The target is a thioesterase from Mesorhizobium.

Target sequence: MSIASPFISEPMEIQREWCGAAEQLANAYYNVVFDRGAEGAFESLGMGTGYTQRRGLSFYTAEAHVCFIRPLHAGDQVVVKFQILDFDEKRIRSYQEIHHLDGWLAATTEVMSLHVDLDGPRVVPFPDDVKERLDAMAAAHATLPLPERAGRHIEIS

Starting minibinder sequence: MRRYKIEAVLKDPDGNIYPFTFIEDADDPNDAYSLFLEDLAEADVFPFNSELTLRSIIPLEDI

The predicted pose of the binder on its target:
């Protein structure tokens, strides 16, 4: 089976209930679009729907960097592109882009996800079956150019 | 339901840097992050061409 590189979500329509004034997507709801857009990628890793119910395991956002580039409005059609940047035995660093179907970039996020056992909770290694799929997806995504907005952070000093 | 301390930094289009510390009562860290984003957007500090960095989500105590 070929592995999508990058992973690309099915098209999604921006919902009116995510929007505020002038039917503009509220900045907080960009994260809803990112989360829904990444579902298929995590499903192909074996961490999709039912993962928590079946195995008592989950993954939490520990760090994130978000760029808000261009506003979206209710009724806009978008896709989310997802790629793995790096991972180890218990963490995934990923990068996502929201693209309007007309071809323009709306927002980006880089996320560090921690894998957790909910009986605790505590950080635990990925199960072997997930690790194997993660190895394969990361290898496929390693052929992609480094995204322009990846590896960025904001210094306070 | 737990209480979470969230530390984040916003860089606006002019390059100004704004640190934030928020407390959110949520079911898990992902819910806490979502609530934080909603609260931040309501405070009208969220301009386009800005960048937000989530530094940490730290559980405090059960509530």
């Amino acid at each position: 089976m070929s592995i999508a590189s990058p992973f690309i979500s099915e098209p999604m329509e921006i919902q009116r209930e995510w929007c505020g004034a002038a039917e503009q997507l509220a900045n907080a709801y960009y994260n809803v679009v990112f989360d829904r857009g990444a579902e298929g990628a995590f499903e192909s890793l074996g961490m999709g729907t039912g993962y928590t119910q079946r195995r008592g395991l989950s993954f939490y956002t520990a760090e994130a960097h978000v760029c808000f580039i261009r506003p979206l409005h209710a009724g806009d059609q978008v896709v989310v592109k997802f790629q793995i940047l790096d991972f180890d035995e218990k963490r995934i660093r990923s990068y996502q882009e929201i693209h309007h179907l007309d071809g323009w970039l709306a927002a980006t996020t880089e996320v560090m996800s921690l894998h957790v056992d909910l009986d605790g909770p505590r950080v635990v290694p990925f199960p072997d079956d997930v690790k194997e799929r993660l190895d394969a997806m990361a290898a496929a995504h390693a052929t992609l150019p480094l995204p322009e907005r990846a590896g960025r952070h904001i210094e306070i000093s | 339901m737990r209480r979470y301390k969230i530390e984040a930094v916003l860089k606006d289009p002019d390059g100004n840097i704004y640190p934030f510390t928020f407390i959110e009562d949520a079911d898990d860290p992902n819910d806490a992050y979502s609530l934080f984003l909603e609260d931040l957007a309501e405070a009208d500090v969220f301009p386009f061409n800005s960048e937000l960095t989530l530094r940490s989500i730290i559980p405090l105590e059960d509530i």

All structures and binding effects here are computational predictions, not experimental measurements.

## Round 1

What happens when the binder changes R to K at position 2, A to D at 41 and F to L at 46? Predicted affinity is higher, and this variant becomes the parent sequence for the next mutations. On the binder's helix, A41 only grazes target A28, whereas D41 packs against A26 and A28 and hydrogen-bonds to the N27 backbone. Loop residue L46 keeps its contacts with target N27 and F68, and position 2 stays peripheral. D41 is the likeliest contributor, though it is not tested alone.

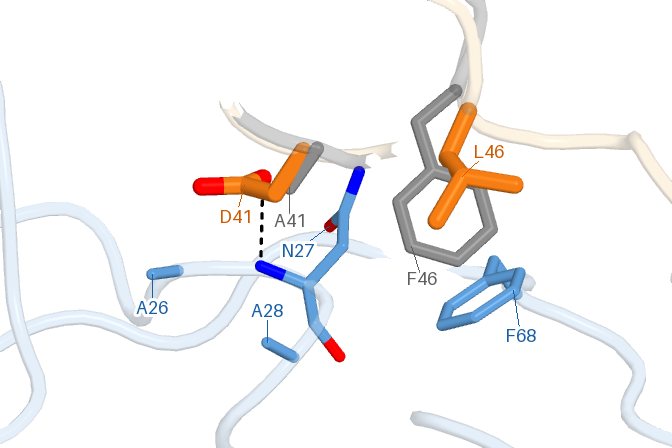
F46L and A41D beside target A26, N27, A28 and F68, with old side chains gray, new ones orange and target residues blue. Dashes in these pictures mark polar contacts in a single prediction; some don't hold up in repeat predictions, and the text doesn't count them.

## Round 2

How do L to I at position 46, S to R at 50 and L to Y at 54 fare? The variant ranks far lower, with no reliable modelled pose, so the parent sequence stays. In the parent, binder S50 and L54 pair their backbones with target F68 and A64. Larger side chains might disturb this strand pairing, but the cause cannot be assigned.

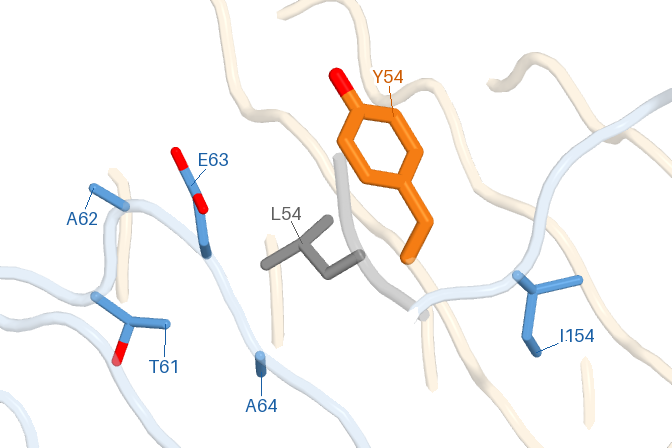
L54Y, overlaid on the parent's pose, near target T61 to A64 and I154.

## Round 3

What about I to K at position 17 with S to F at 34? The prediction is about level, and neither is kept. Binder S34 only brushes target N31, while F34 reaches A28, Y29 and V32. Binder K17 still lies against target I154 and adds a hydrogen bond to the E155 backbone. Lost packing on target I69 and H65 may offset these gains.

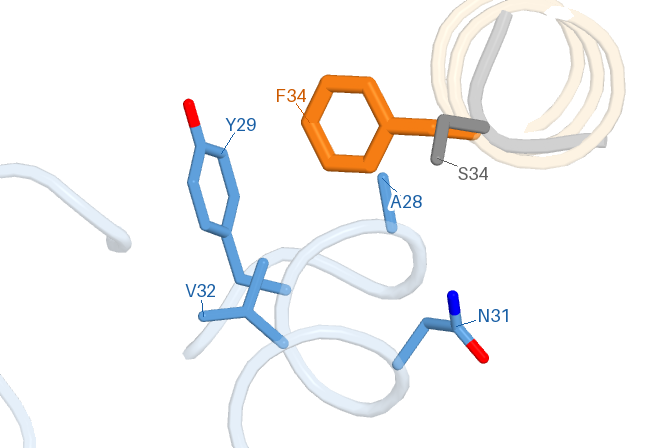
S34F with target A28, Y29, N31 and V32.

## Round 4

And if S to F at position 34 comes with N to G at 49? The pair is expected to help, and both enter the parent sequence. Binder F34 again covers target A28, Y29 and V32, a patch suited to a hydrophobic side chain, while G49 preserves the backbone bond to target F68. The contrast with round 3 suggests that G49 helps, K17 hurts, or both.

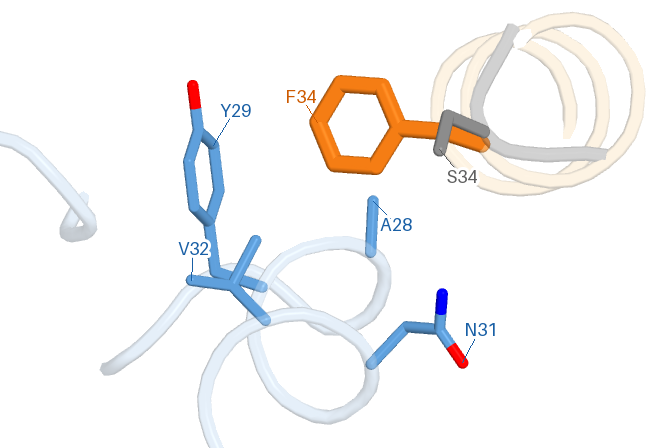
S34F beside target A28, Y29, N31 and V32.

## Round 5

What follows from L to I at position 52 and R to L at 55? The variant comes out behind in the prediction and is dropped. Binder I52 retains strand pairing with target V66. Binder R55, however, hydrogen-bonds to target H153 and the I154 backbone and packs on I156, and L55 does none of this. That loss probably matters most.

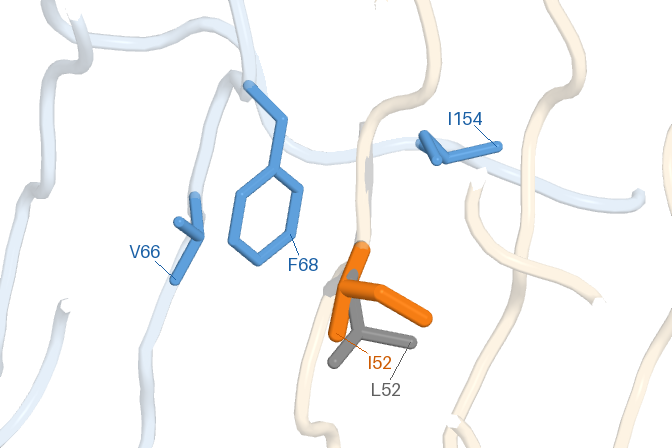
L52I with target V66, F68 and I154.

## Round 6

How does the binder respond to E to V at position 38 and R to N at 55? Predicted affinity is much lower, so the parent sequence stands. Binder V38 touches target A28 just as E38 does. N55 gives up arginine's contacts with the target's tail, and binder T53 loses its bond to target I154. Asparagine is polar but apparently too short to substitute.

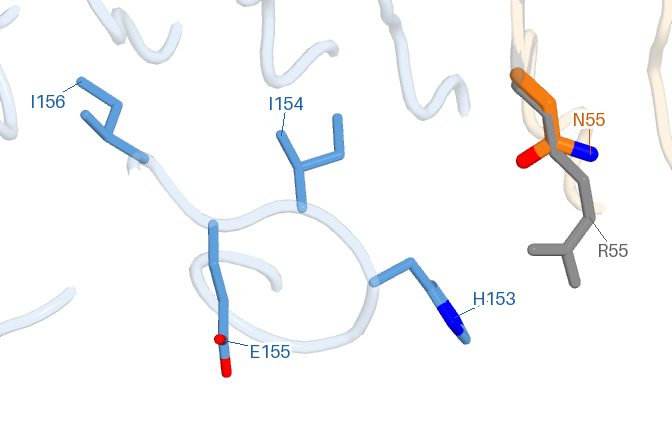
R55N near target H153, I154, E155 and I156.

## Round 7

What do K to R at position 5, F to M at 34 and P to E at 47 bring? The variant ranks higher and becomes the parent sequence. Flexible binder M34 covers the same target residues as F34: A28, Y29 and V32. Binder R5 makes no lasting contact, and E47 only skims target N27 and F68. The contacts do not explain the gain.

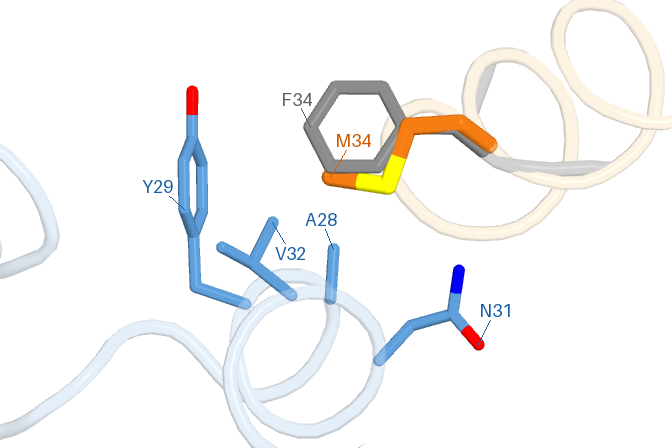
F34M with target A28, Y29, N31 and V32.

## Round 8

What is the effect of L to Y at position 52 and R to F at 55? They are expected to hurt and are discarded. Binder Y52 adds packing on target V66 and F68, and F55 rests on target I156. Phenylalanine cannot supply arginine's hydrogen bond to the target I154 backbone, though, and the binder's helix loses contact with target V32 and A64. Extra packing seems not to compensate.

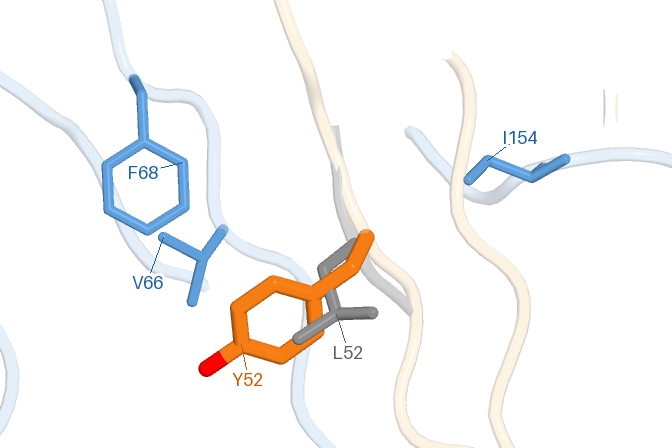
L52Y beside target V66, F68 and I154.

## Round 9

Where do P to G at position 29, E to M at 47 and E to A at 51 lead? Predicted affinity is lower, and the parent sequence remains. Binder A51 forfeits glutamate's salt bridge with target R152 and hydrogen bond to H65. Binder G29 loses most of proline's contact with target Y60, while position 47 stays marginal. Either loss could account for the decline.

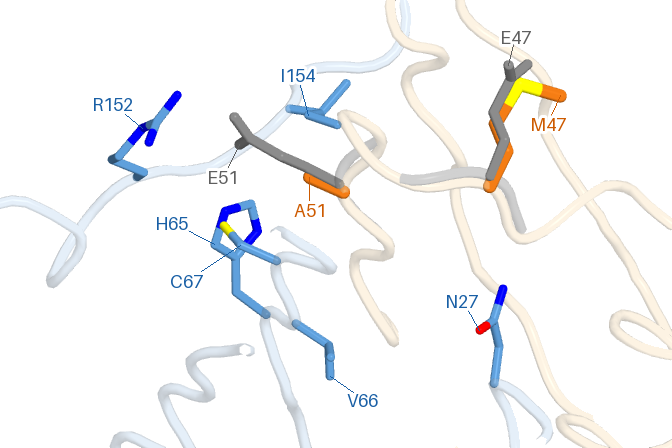
E51A and E47M with target N27, H65, V66, C67, R152 and I154.

## Round 10

What if E changes to N at position 7, F to N at 48 and E to G at 61? The variant falls far behind in the prediction and is set aside. Binder F48 nestles among target Y30, F68, I69, R70 and P71, but small, polar N48 reaches only P71. Losing the ring is the likely cause, since binder positions 7 and 61 lie off the interface, although they could affect folding.

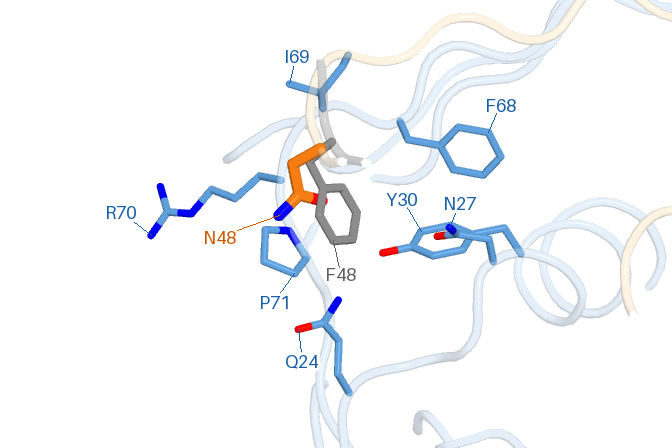
F48N among target Q24, N27, Y30 and F68 to P71.

## Round 11

How do Y to F at position 33, D to K at 41 and E to N at 47 perform? The variant ranks much lower, has no trustworthy modelled pose and is not kept. In the parent sequence, Y33 packs on target N31, T61 and A64, and D41 bonds to the target backbone at N27 and A28. Lysine cannot accept hydrogen bonds as aspartate does, a plausible problem, but losing tyrosine's hydroxyl may also matter.

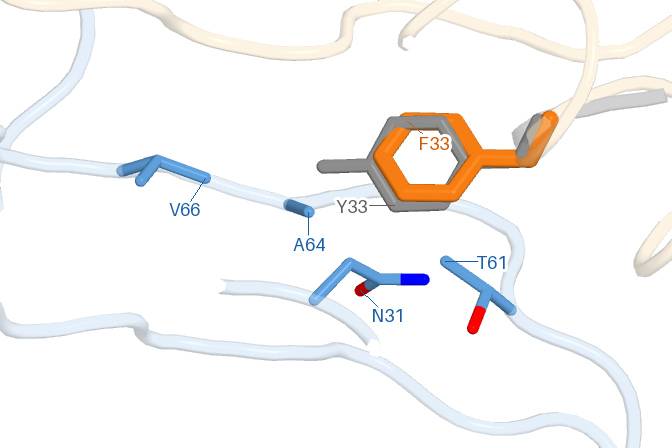
Y33F, overlaid on the parent's pose, with target N31, T61, A64 and V66.

## Round 12

What comes of K to R at position 2, E to D at 47 and L to M at 54? Predicted affinity is essentially unchanged, as is the parent sequence. Binder M54 loses packing on target A64 but keeps the backbone bond to it and the contact with E63. The other two positions hardly engage the target, which fits the flat result.

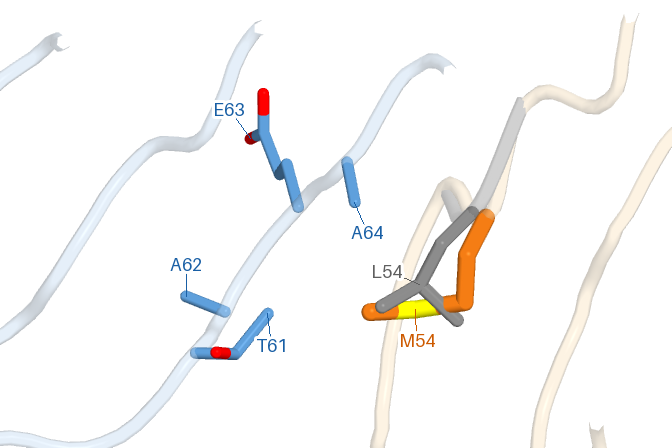
L54M beside target T61, A62, E63 and A64.

## Round 13

What about M to F at position 34, E to V at 38 and E to K at 47? The variant ranks about the same and is not adopted. Binder F34 covers the same patch as M34, V38 adds packing on target A28, and K47 remains at the edge despite its reversed charge. Tolerance of V38 here points to N55 as the trouble in round 6.

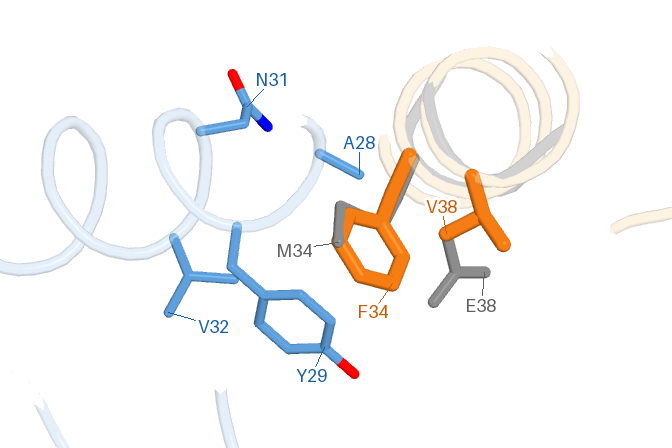
M34F and E38V with target A28, Y29, N31 and V32.

## Round 14

What happens with D to Y at position 41 and L to N at 52? They are expected to hurt greatly, and with no dependable pose, the parent sequence is retained. Bulky binder Y41 may not fit where aspartate meets target A26 to A28. Binder N52 also puts a polar group on the strand that pairs with target V66. Either could be responsible.

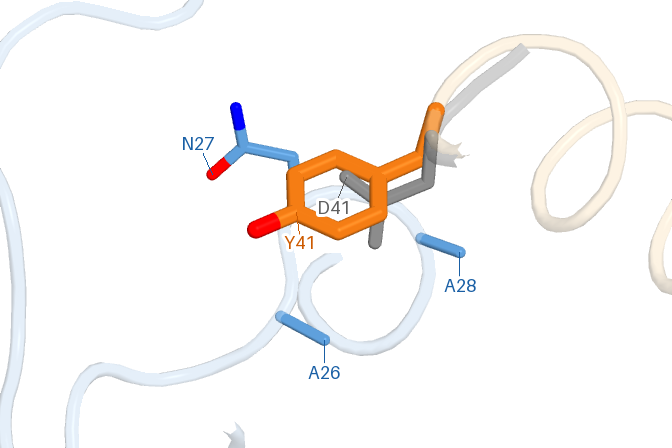
D41Y, overlaid on the parent's pose, near target A26, N27 and A28.

## Round 15

How do L to V at position 10, F to Y at 48 and L to Y at 54 compare? The variant comes out far behind in the prediction and is dropped. Yet binder Y48 keeps most of phenylalanine's packing and hydrogen-bonds to target Q24 and Y30. Y54 retains its contacts with target E63 and A64, and V10, like L10, only grazes target I154. The contacts leave the decline unexplained.

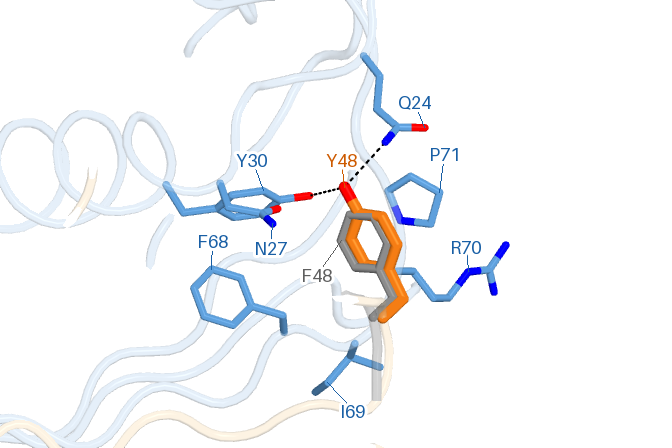
F48Y among target Q24, N27, Y30 and F68 to P71.

## Round 16

What results from L to V at position 10, L to E at 46 and L to M at 54? Predicted affinity is far lower, no convincing pose emerges, and the parent sequence stays. Binder M54 is tolerated in round 12, so suspicion falls on E46, which puts a charge where leucine packs on target F68, and on V10, shared with round 15.

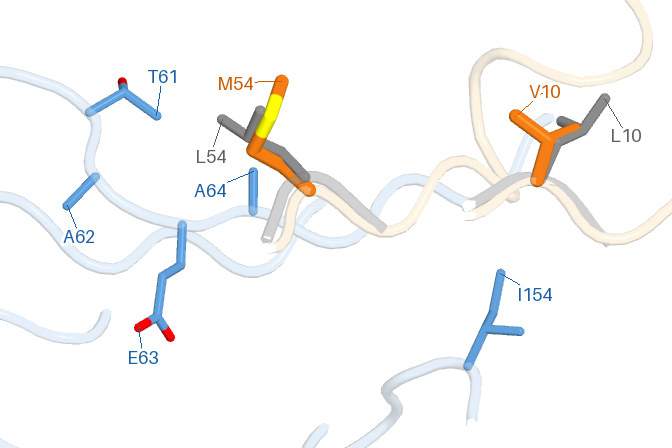
L54M and L10V, overlaid on the parent's pose, with target T61 to A64 and I154.

## What the predictions favor

The best design comes from round 7. It ranks far higher than the start, with a confident predicted interface, and carries K2, R5, M34, D41, L46, E47 and G49.

Final sequence: MKRYRIEAVLKDPDGNIYPFTFIEDADDPNDAYMLFLEDLDEADVLEFGSELTLRSIIPLEDI

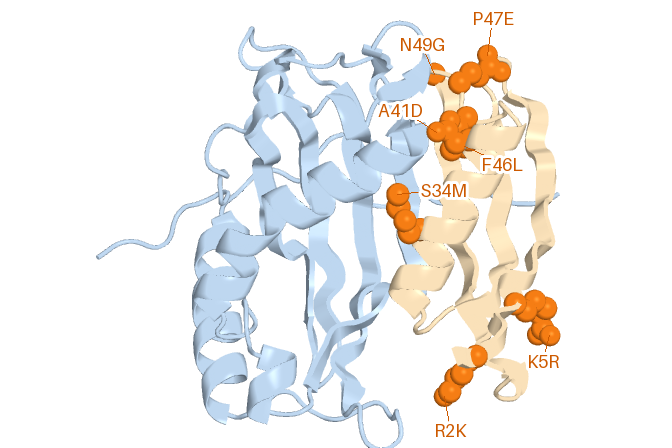
The whole final complex, with the target pale blue, the binder pale orange and side chains that differ from the start as orange spheres.

The predictions favor a binder strand, positions 49 to 54, that pairs with target A64, V66 and F68. Along it, acidic E51 meets target R152 and H65, and long, polar R55 reaches the I154 backbone. In the preceding loop, they favor hydrophobic L46 against target F68 and aromatic F48 between target Y30 and P71.

On the binder's helix, they favor P29 against target Y60, Y33 against N31, T61 and A64, methionine or phenylalanine at 34 over A28, Y29 and V32, and aspartate at 41 beside the N27 and A28 backbone. Binder positions 2, 38 and 47 appear permissive.

Because mutations come in groups, the warnings are inferences. The predictions argue against replacing binder R55, D41 or E51, putting a small polar residue at 48, isoleucine or glutamate at 46, tyrosine at 54 or valine at 10, and assuming that more contacts make a better design.